Designing a minibinder for an ArsR-type helix-turn-helix protein

A helical arginine stood out on the target, an HTH arsR-type domain-containing protein, because hydrophobic, acidic and basic side chains of the starting binder all crowded around it. The rest of the site was largely a hydrophobic helical face edged with charges. Every structure and binding effect described here was computed, and none was measured.

Target sequence: MELRMINESSSEEILKDIKSTLEEIKAILVLLNQDRLEEMKKRLLPEGSVKKQIYDLCDGTKTTTEMAQIIGKTESYVRSYLSILRRQGLVRSVKKDGKLLHEQIF

Starting binder, 94 residues: SEEIEELKEEILEEVEEQIKILEHLLEFLEEEEEDDDDDDDDEPPPKRRKSIFKEFLKIFKRMKKILKSGGFNIEIIIKAVERLQPVLLKMIAA

Folding the sequences together gives this model.
Amino acid sequence: MELRMINESSSEEILKDIKSTLEEIKAILVLLNQDRLEEMKKRLLPEGSVKKQIYDLCDGTKTTTEMAQIIGKTESYVRSYLSILRRQGLVRSVKKDGKLLHEQIF
Amino acid sequence: SEEIEELKEEILEEVEEQIKILEHLLEFLEEEEEDDDDDDDDEPPPKRRKSIFKEFLKIFKRMKKILKSGGFNIEIIIKAVERLQPVLLKMIAA
């Protein structure tokens, strides 16, 4: 039994290291290309738009319901924009403590 | 185990995110190439950066394919991640 438990523990540790390394690589990639990514964001997130307002609220701490309350829109309205933002690679949704939270990818 | 499968899903999500970022950057570089009037300008040229971004994208797409397969081989993923480091160094030097 010891061999099997050690192998799973080792695999879990290796997978955590892989995830951490990929996150570090992403941070460097974003940093090196910050000007290009900011220009792309300007094109996709027009100033004064509700789309930009929703993107700006994606700080990893707010649910769809909380975002809707802040901007004075329905949950369905916000969810539609979050779907677009996710498809465009601007936002990801992460489940934490039973809540679905939304954060900027870059 | 549940922890291992959860980690595999998180890694897949991360890989898919980086593919989207790289596709945006590659699209941006293709626009620069079309408007290219920088024969007189600084190095490196857009073609060299485009090649580096394509190499990154190829490695991430390979990892995505492996992670989605039923026969997940962690050694192959490790080697793919190791290949990212020299490509990242090329991007830093560019």

That arginine was Arg36. The binder's first helix (interface positions 3 to 32) ran along the site, supported by its second (46 to 60) and third (74 to 91). Below, substituted positions belong to the binder, and the residues they touched belong to the target. Each trial built on the best design so far and was compared with it.

Trial 1 changed glutamine 18 to tyrosine, arginine 49 to tyrosine and isoleucine 74 to phenylalanine. Gln18 had hydrogen-bonded to the Leu22 backbone, Arg49 had faced Arg36, and Ile74 had touched Ile14 and Leu15. The set was predicted to impair binding. Tyr18 added a backbone bond to Glu23 and Phe74 reached Ser11, but binder Glu14 lost its salt bridge to Lys26, perhaps displaced by the neighbouring ring.

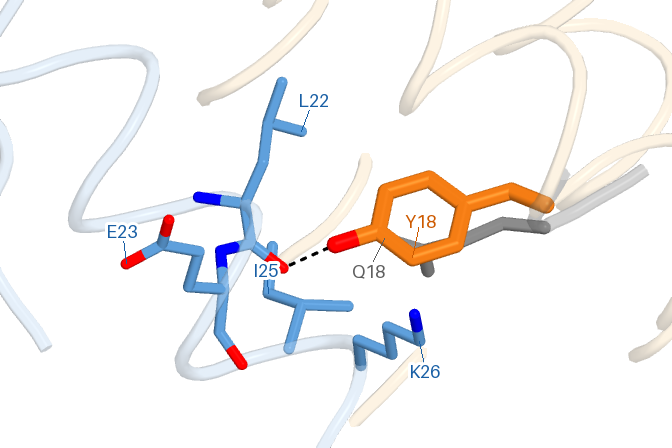
Glutamine 18 to tyrosine near target Leu22, Glu23 and Lys26, with the old side chain gray, the new one orange and target residues blue. Here and below, any dashes link polar atoms that lie close in one sampled model; the text follows the consensus of the predictions, so the two can differ.

Trial 2 took isoleucine 11 to leucine, glutamate 14 to asparagine, histidine 24 to glutamine and leucine 25 to methionine. These had respectively met Leu15, Ile18 and Lys19; Leu22, Glu23 and Lys26; Met40 and the Gln88 backbone; and Leu29, Asn33, Arg36 and Leu37. Together they were predicted to be damaging. Leu11 missed Leu15, Asn14 had no salt bridge, Gln24 lacked the backbone bond and Met25 left Leu29 and Arg36, suggesting a generally looser helix.

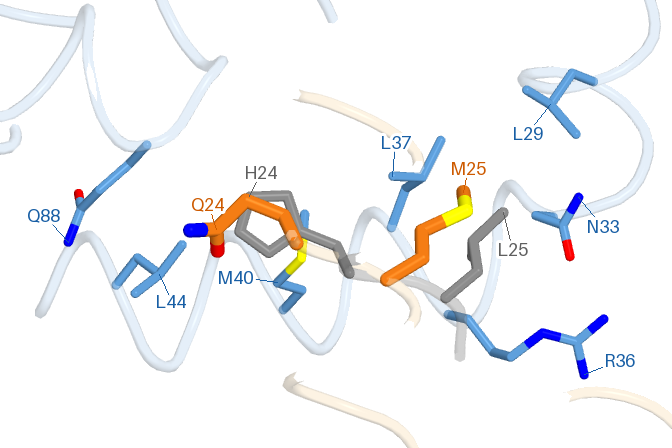
Leucine 25 to methionine and histidine 24 to glutamine near target Leu37, Met40 and Gln88.

Trial 3 combined serine 1 to leucine, leucine 7 to isoleucine, lysine 8 to arginine and leucine 88 to tyrosine. Ser1 and Lys8 had only grazed the target, Leu7 had covered Glu12, Leu15 and Lys16, and Leu88 had touched Ile28. Binding was predicted to be impaired. Ile7 and Tyr88 kept the same partners, and Leu1 and Arg8 had none, so the contacts gave no clear explanation.

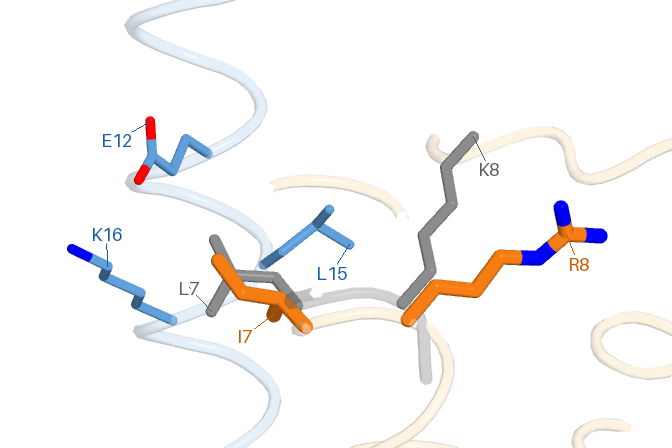
Leucine 7 to isoleucine and lysine 8 to arginine beside target Glu12, Leu15 and Lys16.

In trial 4 the substitutions were leucine 22 to methionine, glutamate 32 to arginine and leucine 88 to tyrosine, replacing contacts with Leu29, Arg36 and Ile28 respectively. The combination was predicted to be damaging. The binder shifted, with Met22 now on Ile25 and Lys26 and Tyr88 reaching Met1. Arg32 gave up a salt bridge and approached Arg43, probably a poor exchange on this positive patch.

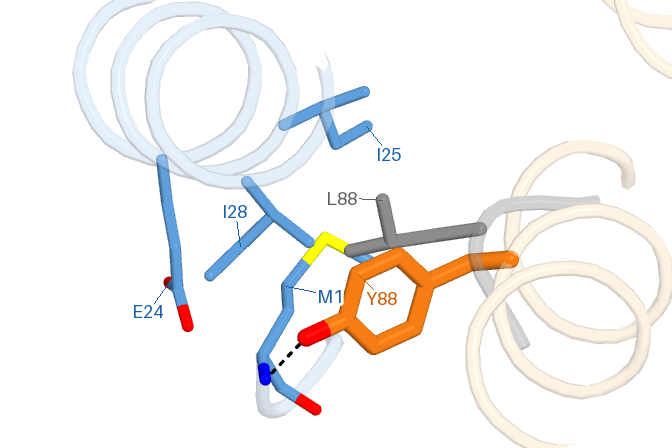
Leucine 88 to tyrosine near target Met1 and Ile28, with the old binder overlaid on the new pose.

Trial 5 changed isoleucine 11 to phenylalanine, phenylalanine 28 to leucine and isoleucine 77 to valine. Ile11 and Ile77 had shared Ile18, while Phe28 had lain across Arg36, Glu39 and Arg43. The substitutions were predicted to be tolerated, without a gain, and were not kept. Phe11 traded Leu15 for Leu22, Leu28 met Arg36 and Met40, and Val77 hardly reached Ile18. Position 28 apparently needed no ring.

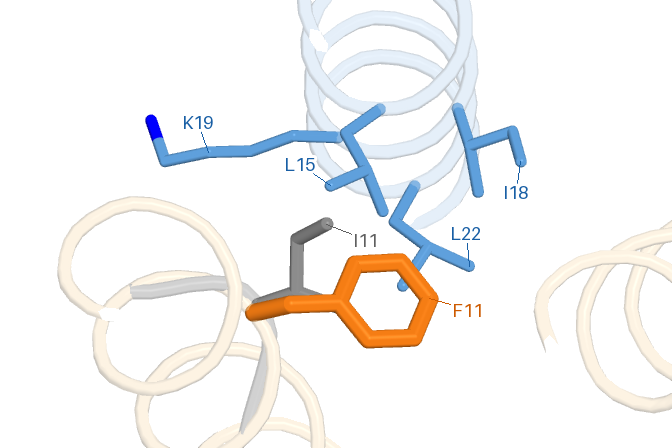
Isoleucine 11 to phenylalanine among target Leu15, Ile18, Lys19 and Leu22.

Trial 6 paired leucine 25 to phenylalanine with phenylalanine 28 to tyrosine, both at positions touching Arg36. The pair was predicted to impair binding. Both rings reached Met40, but Phe25 and binder Ile21 lost Leu29. The added bulk may have held the helix off that hydrophobic surface.

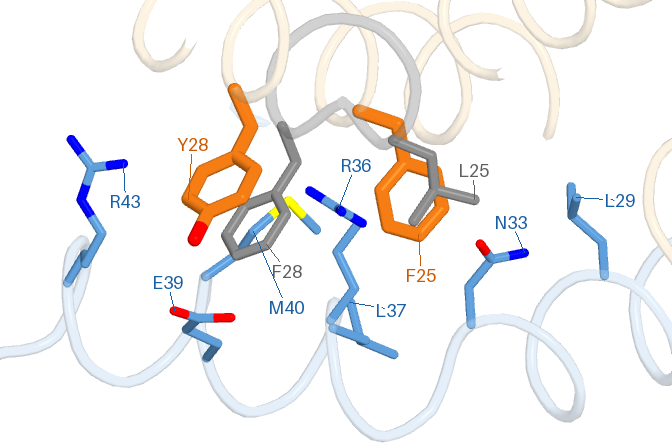
Leucine 25 to phenylalanine and phenylalanine 28 to tyrosine around target Leu29, Arg36 and Met40.

Trial 7 brought glutamate 14 to alanine, glutamine 18 to arginine, arginine 49 to glutamate and leucine 88 to phenylalanine. Glu14 had bridged to Lys26 but sat near the like-charged Glu23, Gln18 had bonded to the Leu22 backbone, Arg49 had faced Arg36, and Leu88 had touched Ile28. This set was predicted to improve binding and became the best design so far. Arg18 kept the backbone bond and paired with Glu23, Glu49 paired with Arg36, and Phe88 spread over Glu24, Ile25 and Ile28. Replacing two repulsions with salt bridges plausibly helped, though no substitution was isolated.

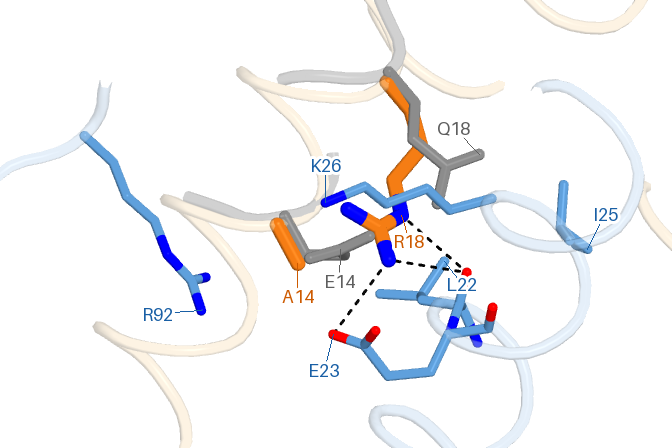
Glutamine 18 to arginine and glutamate 14 to alanine near target Leu22, Glu23 and Lys26.

Trial 8 changed leucine 25 to valine and leucine 84 to serine. Leu25 had spanned Leu29, Asn33, Arg36 and Leu37, and Leu84 had rested on Ile25. The prediction was for impaired binding. Val25 retained only Asn33, and Ser84 scarcely met Ile25. Valine was probably too short to reach the target's leucines.

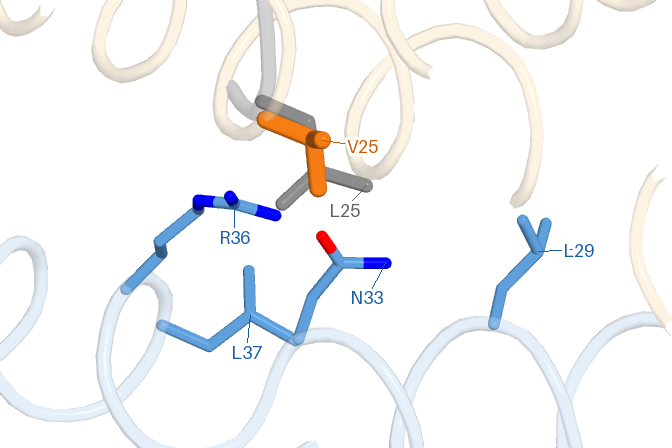
Leucine 25 to valine facing target Leu29, Asn33, Arg36 and Leu37.

Trial 9 joined alanine 14 to leucine, glutamate 17 to arginine, isoleucine 74 to leucine and glutamate 82 to glutamine. Ala14 had grazed Leu22, Glu17 had bridged to Lys26 and Arg92, Ile74 had covered Ser11, Ile14 and Leu15, and Glu82 had no lasting partner. The result was predicted to be severely damaging. Leu14 gained packing and Leu74 kept its partners, but Arg17 put a positive charge beside Lys26 and Arg92, the likeliest cause.

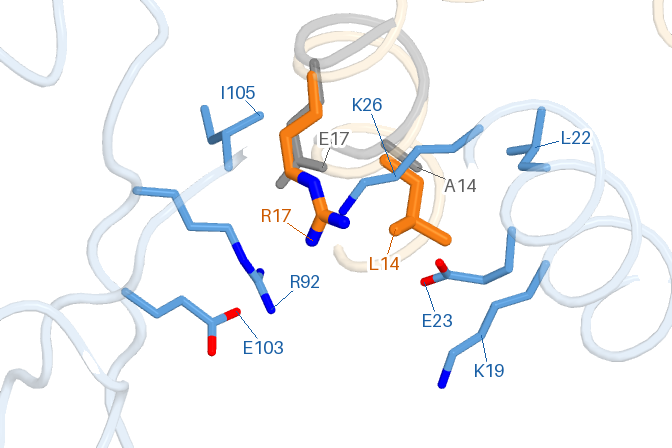
Glutamate 17 to arginine and alanine 14 to leucine near target Leu22, Lys26 and Arg92.

Trial 10 made glutamate 3 to lysine, leucine 25 to isoleucine and proline 46 to tyrosine. Glu3 had brushed Glu12, Leu25 had sat between Leu29 and Leu37, and Pro46 had no steady contact. Predicted to be advantageous, all three were carried forward. Lys3 lay against Glu12, Ile25 touched Asn33 and Leu37, and Tyr46 skimmed Arg36. A better charge match at Glu12 may have contributed, as may removing a proline from a helix.

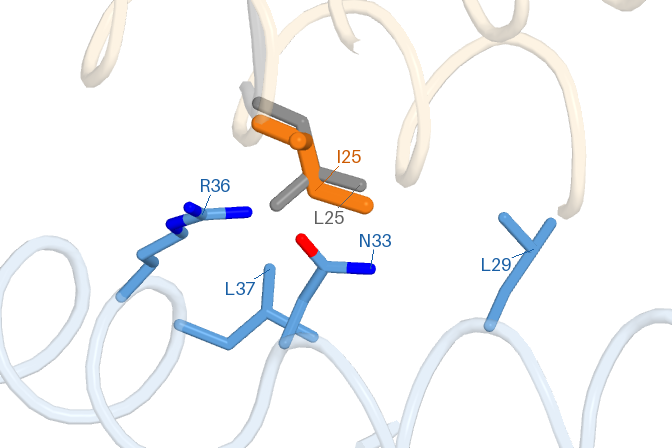
Leucine 25 to isoleucine facing target Leu29, Asn33, Arg36 and Leu37.

Trial 11 changed glutamate 17 to valine and arginine 18 to histidine. Glu17 had paired with Lys26 and Arg92, and Arg18 with Glu23. Predicted binding was essentially unchanged, and neither was adopted. Val17 leaned on Lys26 and Arg92, His18 bonded to the backbone of Leu22 and Lys26, and binder Glu13 took up a salt bridge to Arg92. These contacts may have offset the lost ion pairs.

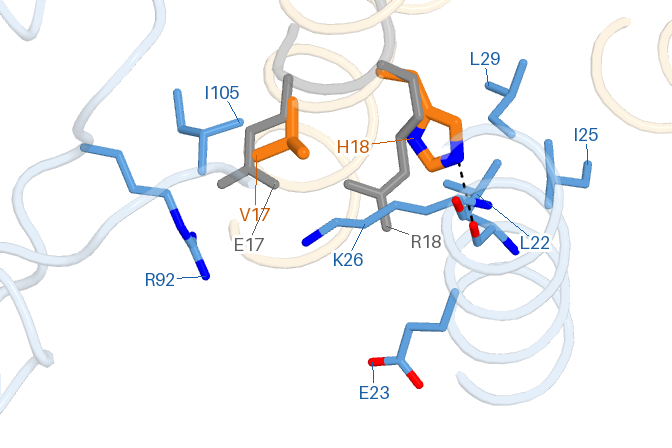
Arginine 18 to histidine and glutamate 17 to valine near target Leu22, Lys26 and Arg92.

Trial 12 combined phenylalanine 28 to valine with isoleucine 77 to leucine. Phe28 had covered Arg36, Glu39 and Met40, while Ile77 by then barely reached Ile18. The pair was predicted to improve binding, giving a new best design so far. Leu77 settled on Ile18, and Val28 kept Arg36 and Glu39. Binder His24 gained Met40 and binder Glu32 bridged to Arg36, perhaps because the smaller side chain left them room.

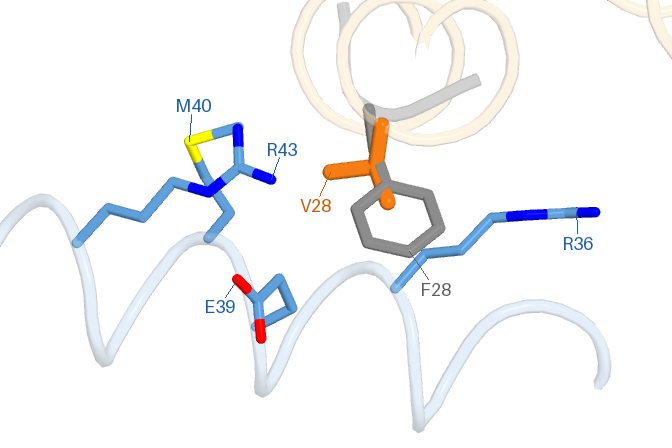
Phenylalanine 28 to valine near target Arg36, Glu39 and Met40.

Trial 13 took isoleucine 11 to leucine, lysine 20 to arginine, valine 28 to alanine and isoleucine 74 to valine. Ile11 and Ile74 had shared Leu15, Lys20 had bonded to the Arg86 backbone, and Val28 had touched Arg36 and Glu39. The set was predicted to be damaging. Leu11 kept its partners and Arg20 switched to the Arg87 backbone, but Ala28 lost Glu39 and Val74 held only Ile14. Thinner packing was a plausible cause.

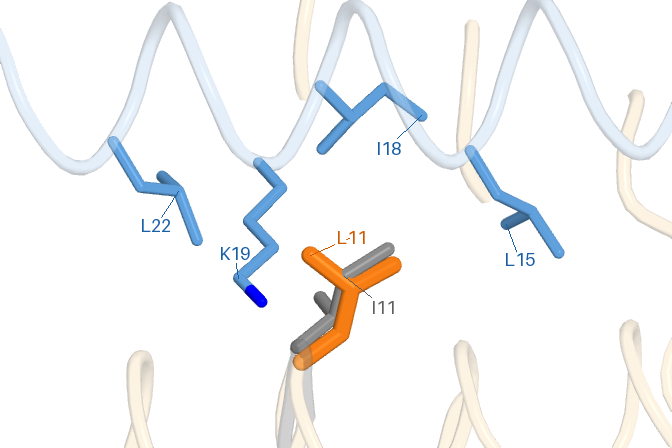
Isoleucine 11 to leucine among target Leu15, Ile18 and Lys19.

Trial 14 comprised glutamate 10 to alanine, valine 15 to alanine, phenylalanine 53 to asparagine and leucine 84 to alanine. Glu10 had bridged to Lys19, Val15 had grazed Leu22, Phe53 had met Leu29 and Asn33, and Leu84 had touched Ile25. The group was predicted to be tolerated, with no advantage, and was set aside. The salt bridge vanished and Asn53 and Ala84 made only faint contact, suggesting that these were secondary positions.

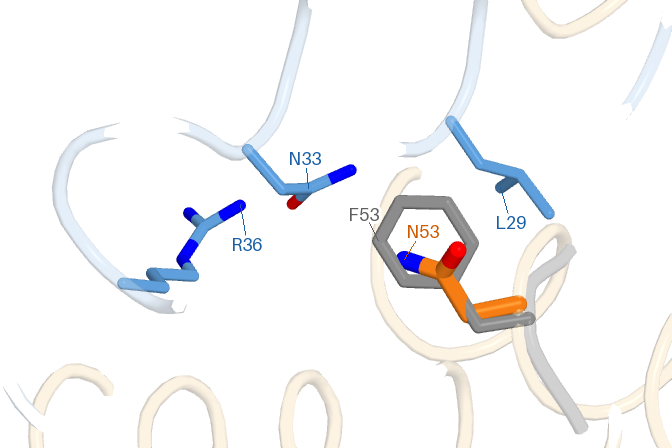
Phenylalanine 53 to asparagine near target Leu29 and Asn33.

Trial 15 changed leucine 7 to alanine, glutamate 17 to lysine and valine 81 to methionine. Leu7 had covered Glu12, Leu15 and Lys16, Glu17 had paired with Lys26 and Arg92, and Val81 had touched Ile18. Binding was predicted to be greatly impaired. The binder could not be placed reliably, so new contacts were unknown. A positive charge at position 17 was again suspect, though lost packing at 7 or crowding at 81 could also have mattered.

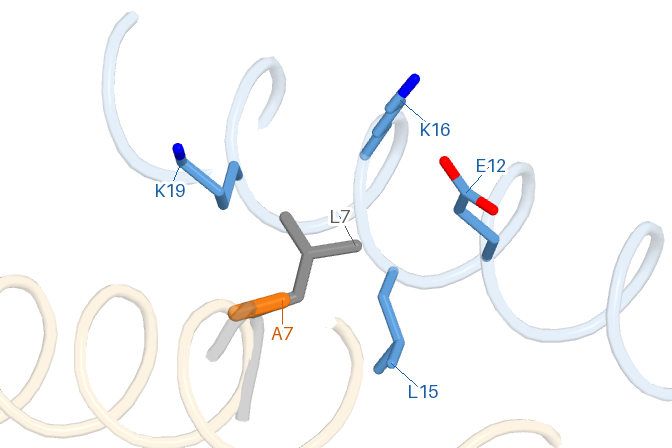
Leucine 7 to alanine near target Glu12, Leu15 and Lys16, with the variant overlaid on the earlier design's pose.

Trial 16 paired arginine 18 to tyrosine with histidine 24 to valine. Arg18 had bridged to Glu23, and His24 had touched Met40 and Phe106 while bonding to the Gln88 backbone. These were predicted to be highly damaging. Tyr18 still held the Leu22 backbone and Val24 added Leu37, but the salt bridge and the Gln88 bond were gone. Hydrophobic contact apparently could not replace them.

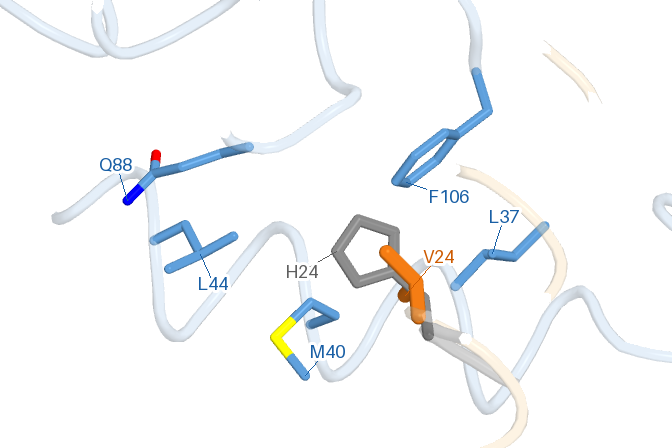
Histidine 24 to valine near target Leu37, Met40, Gln88 and Phe106.

Trial 17 made valine 15 to tyrosine, isoleucine 25 to leucine, tyrosine 46 to tryptophan and phenylalanine 60 to leucine. Val15 and Tyr46 had skimmed Leu22 and Arg36 respectively, Ile25 had met Leu29, Asn33 and Leu37, and Phe60 had covered Leu22 and Ile25. The set was predicted to impair binding sharply. Tyr15 rested on Leu22 and Leu25 added Arg36, but Trp46 and Leu60 made no stable contact. Since earlier best designs had carried Leu25, losing the Phe60 ring or crowding by Tyr15 seemed likelier causes.

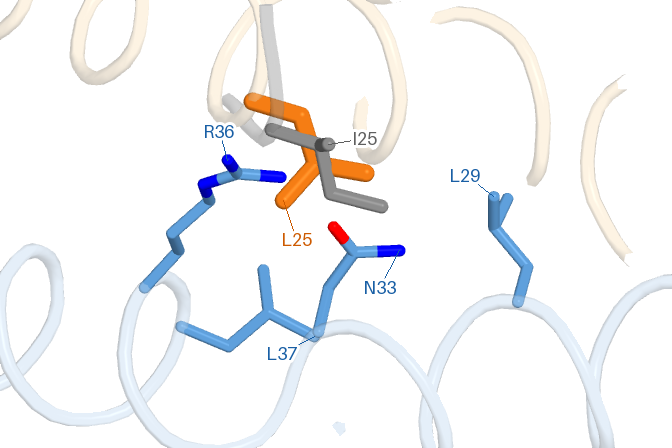
Isoleucine 25 to leucine facing target Leu29, Asn33, Arg36 and Leu37.

Trial 18 changed lysine 3 to arginine, leucine 29 to isoleucine and phenylalanine 88 to methionine. These had respectively touched Glu12, Arg36, and Ile25 with Ile28. The substitutions were predicted to be neutral and were not retained. Arg3 bridged to Glu12 but neared Lys16, Ile29 stayed on Arg36, and Met88 kept only Ile28. Small gains and losses may have cancelled.

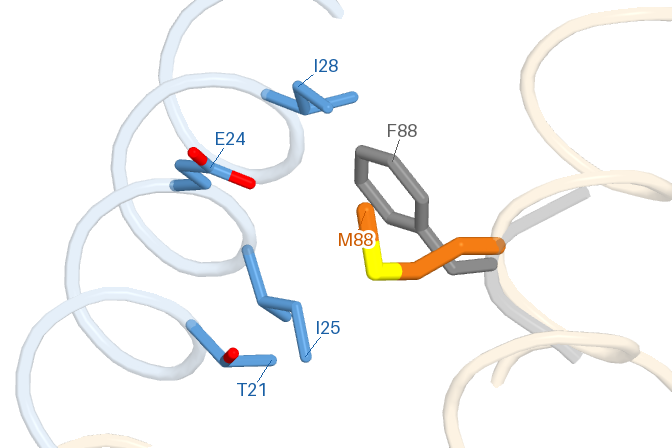
Phenylalanine 88 to methionine near target Ile25 and Ile28.

Trial 19 combined leucine 29 to aspartate, glutamate 32 to serine, phenylalanine 72 to leucine and leucine 84 to isoleucine. Leu29 and Glu32 had flanked Arg36, Phe72 in a loop had no steady partner, and Leu84 had touched Ile25. A large impairment of binding was predicted. Ile84 kept its contact and Leu72 made none, while Asp29 and Ser32 both left Arg36. Losing packing and a salt bridge there probably mattered most.

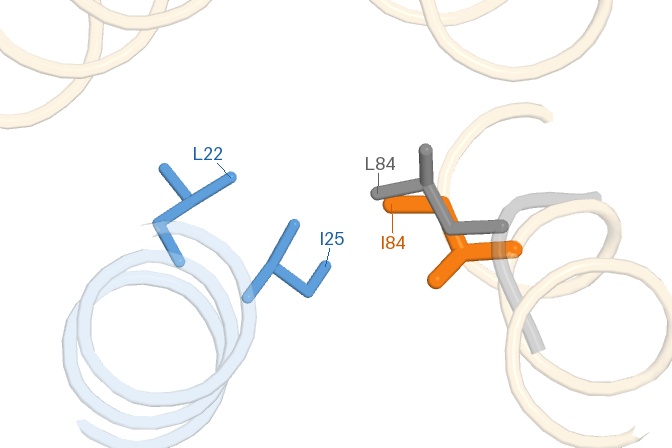
Leucine 84 to isoleucine near target Leu22 and Ile25.

The best design overall came from trial 12 and carried the substitutions of trials 7, 10 and 12. Its interface was modelled with confidence, and it was predicted to bind far better than the start.

Final binder: SEKIEELKEEILEAVEERIKILEHILEVLEEEEEDDDDDDDDEPPYKREKSIFKEFLKIFKRMKKILKSGGFNIEILIKAVERLQPVFLKMIAA

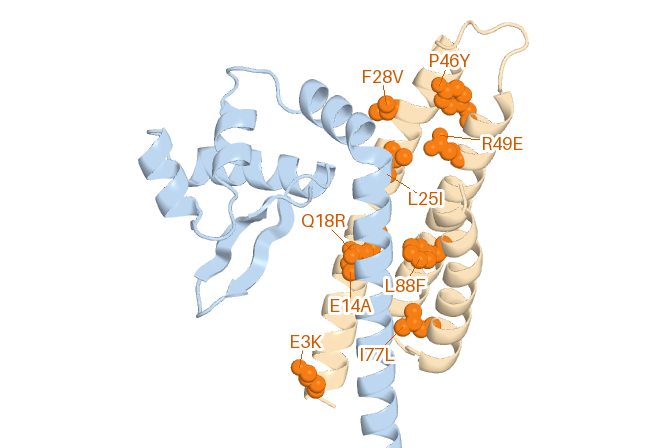
The final complex, with the target pale blue, the binder pale orange and side chains that differ from the start as orange spheres.

Because substitutions came in groups, the preferences at single positions remained inferences. The predictions favored continuous hydrophobic cover of the target's face from Ile14 to Leu37, supplied by binder Leu7, Ile11, Ile21, Leu22, Phe60, Ile74, Leu77 and Phe88. Size mattered: designs fared best with isoleucine at binder position 25 and valine at 28, and worse with methionine, phenylalanine or valine at 25. Binder positions 10, 53 and 84 appeared more forgiving.

Around that core, the predictions favored matched charges and bonds to the target's backbone. Target Arg36 suited binder Glu32 and Glu49, with Val28 and Leu29 against its side chain. Target Glu23 suited binder Arg18, Glu12 suited binder Lys3, and the Gln88 backbone suited binder His24. Target Lys26 and Arg92 accepted glutamate, or valine in one setting, at binder position 17. The binder features to avoid, by these predictions, were a positive charge at 17 or 32, tyrosine at 18 or 88, and the loss of His24 or of the contacts around target Arg36.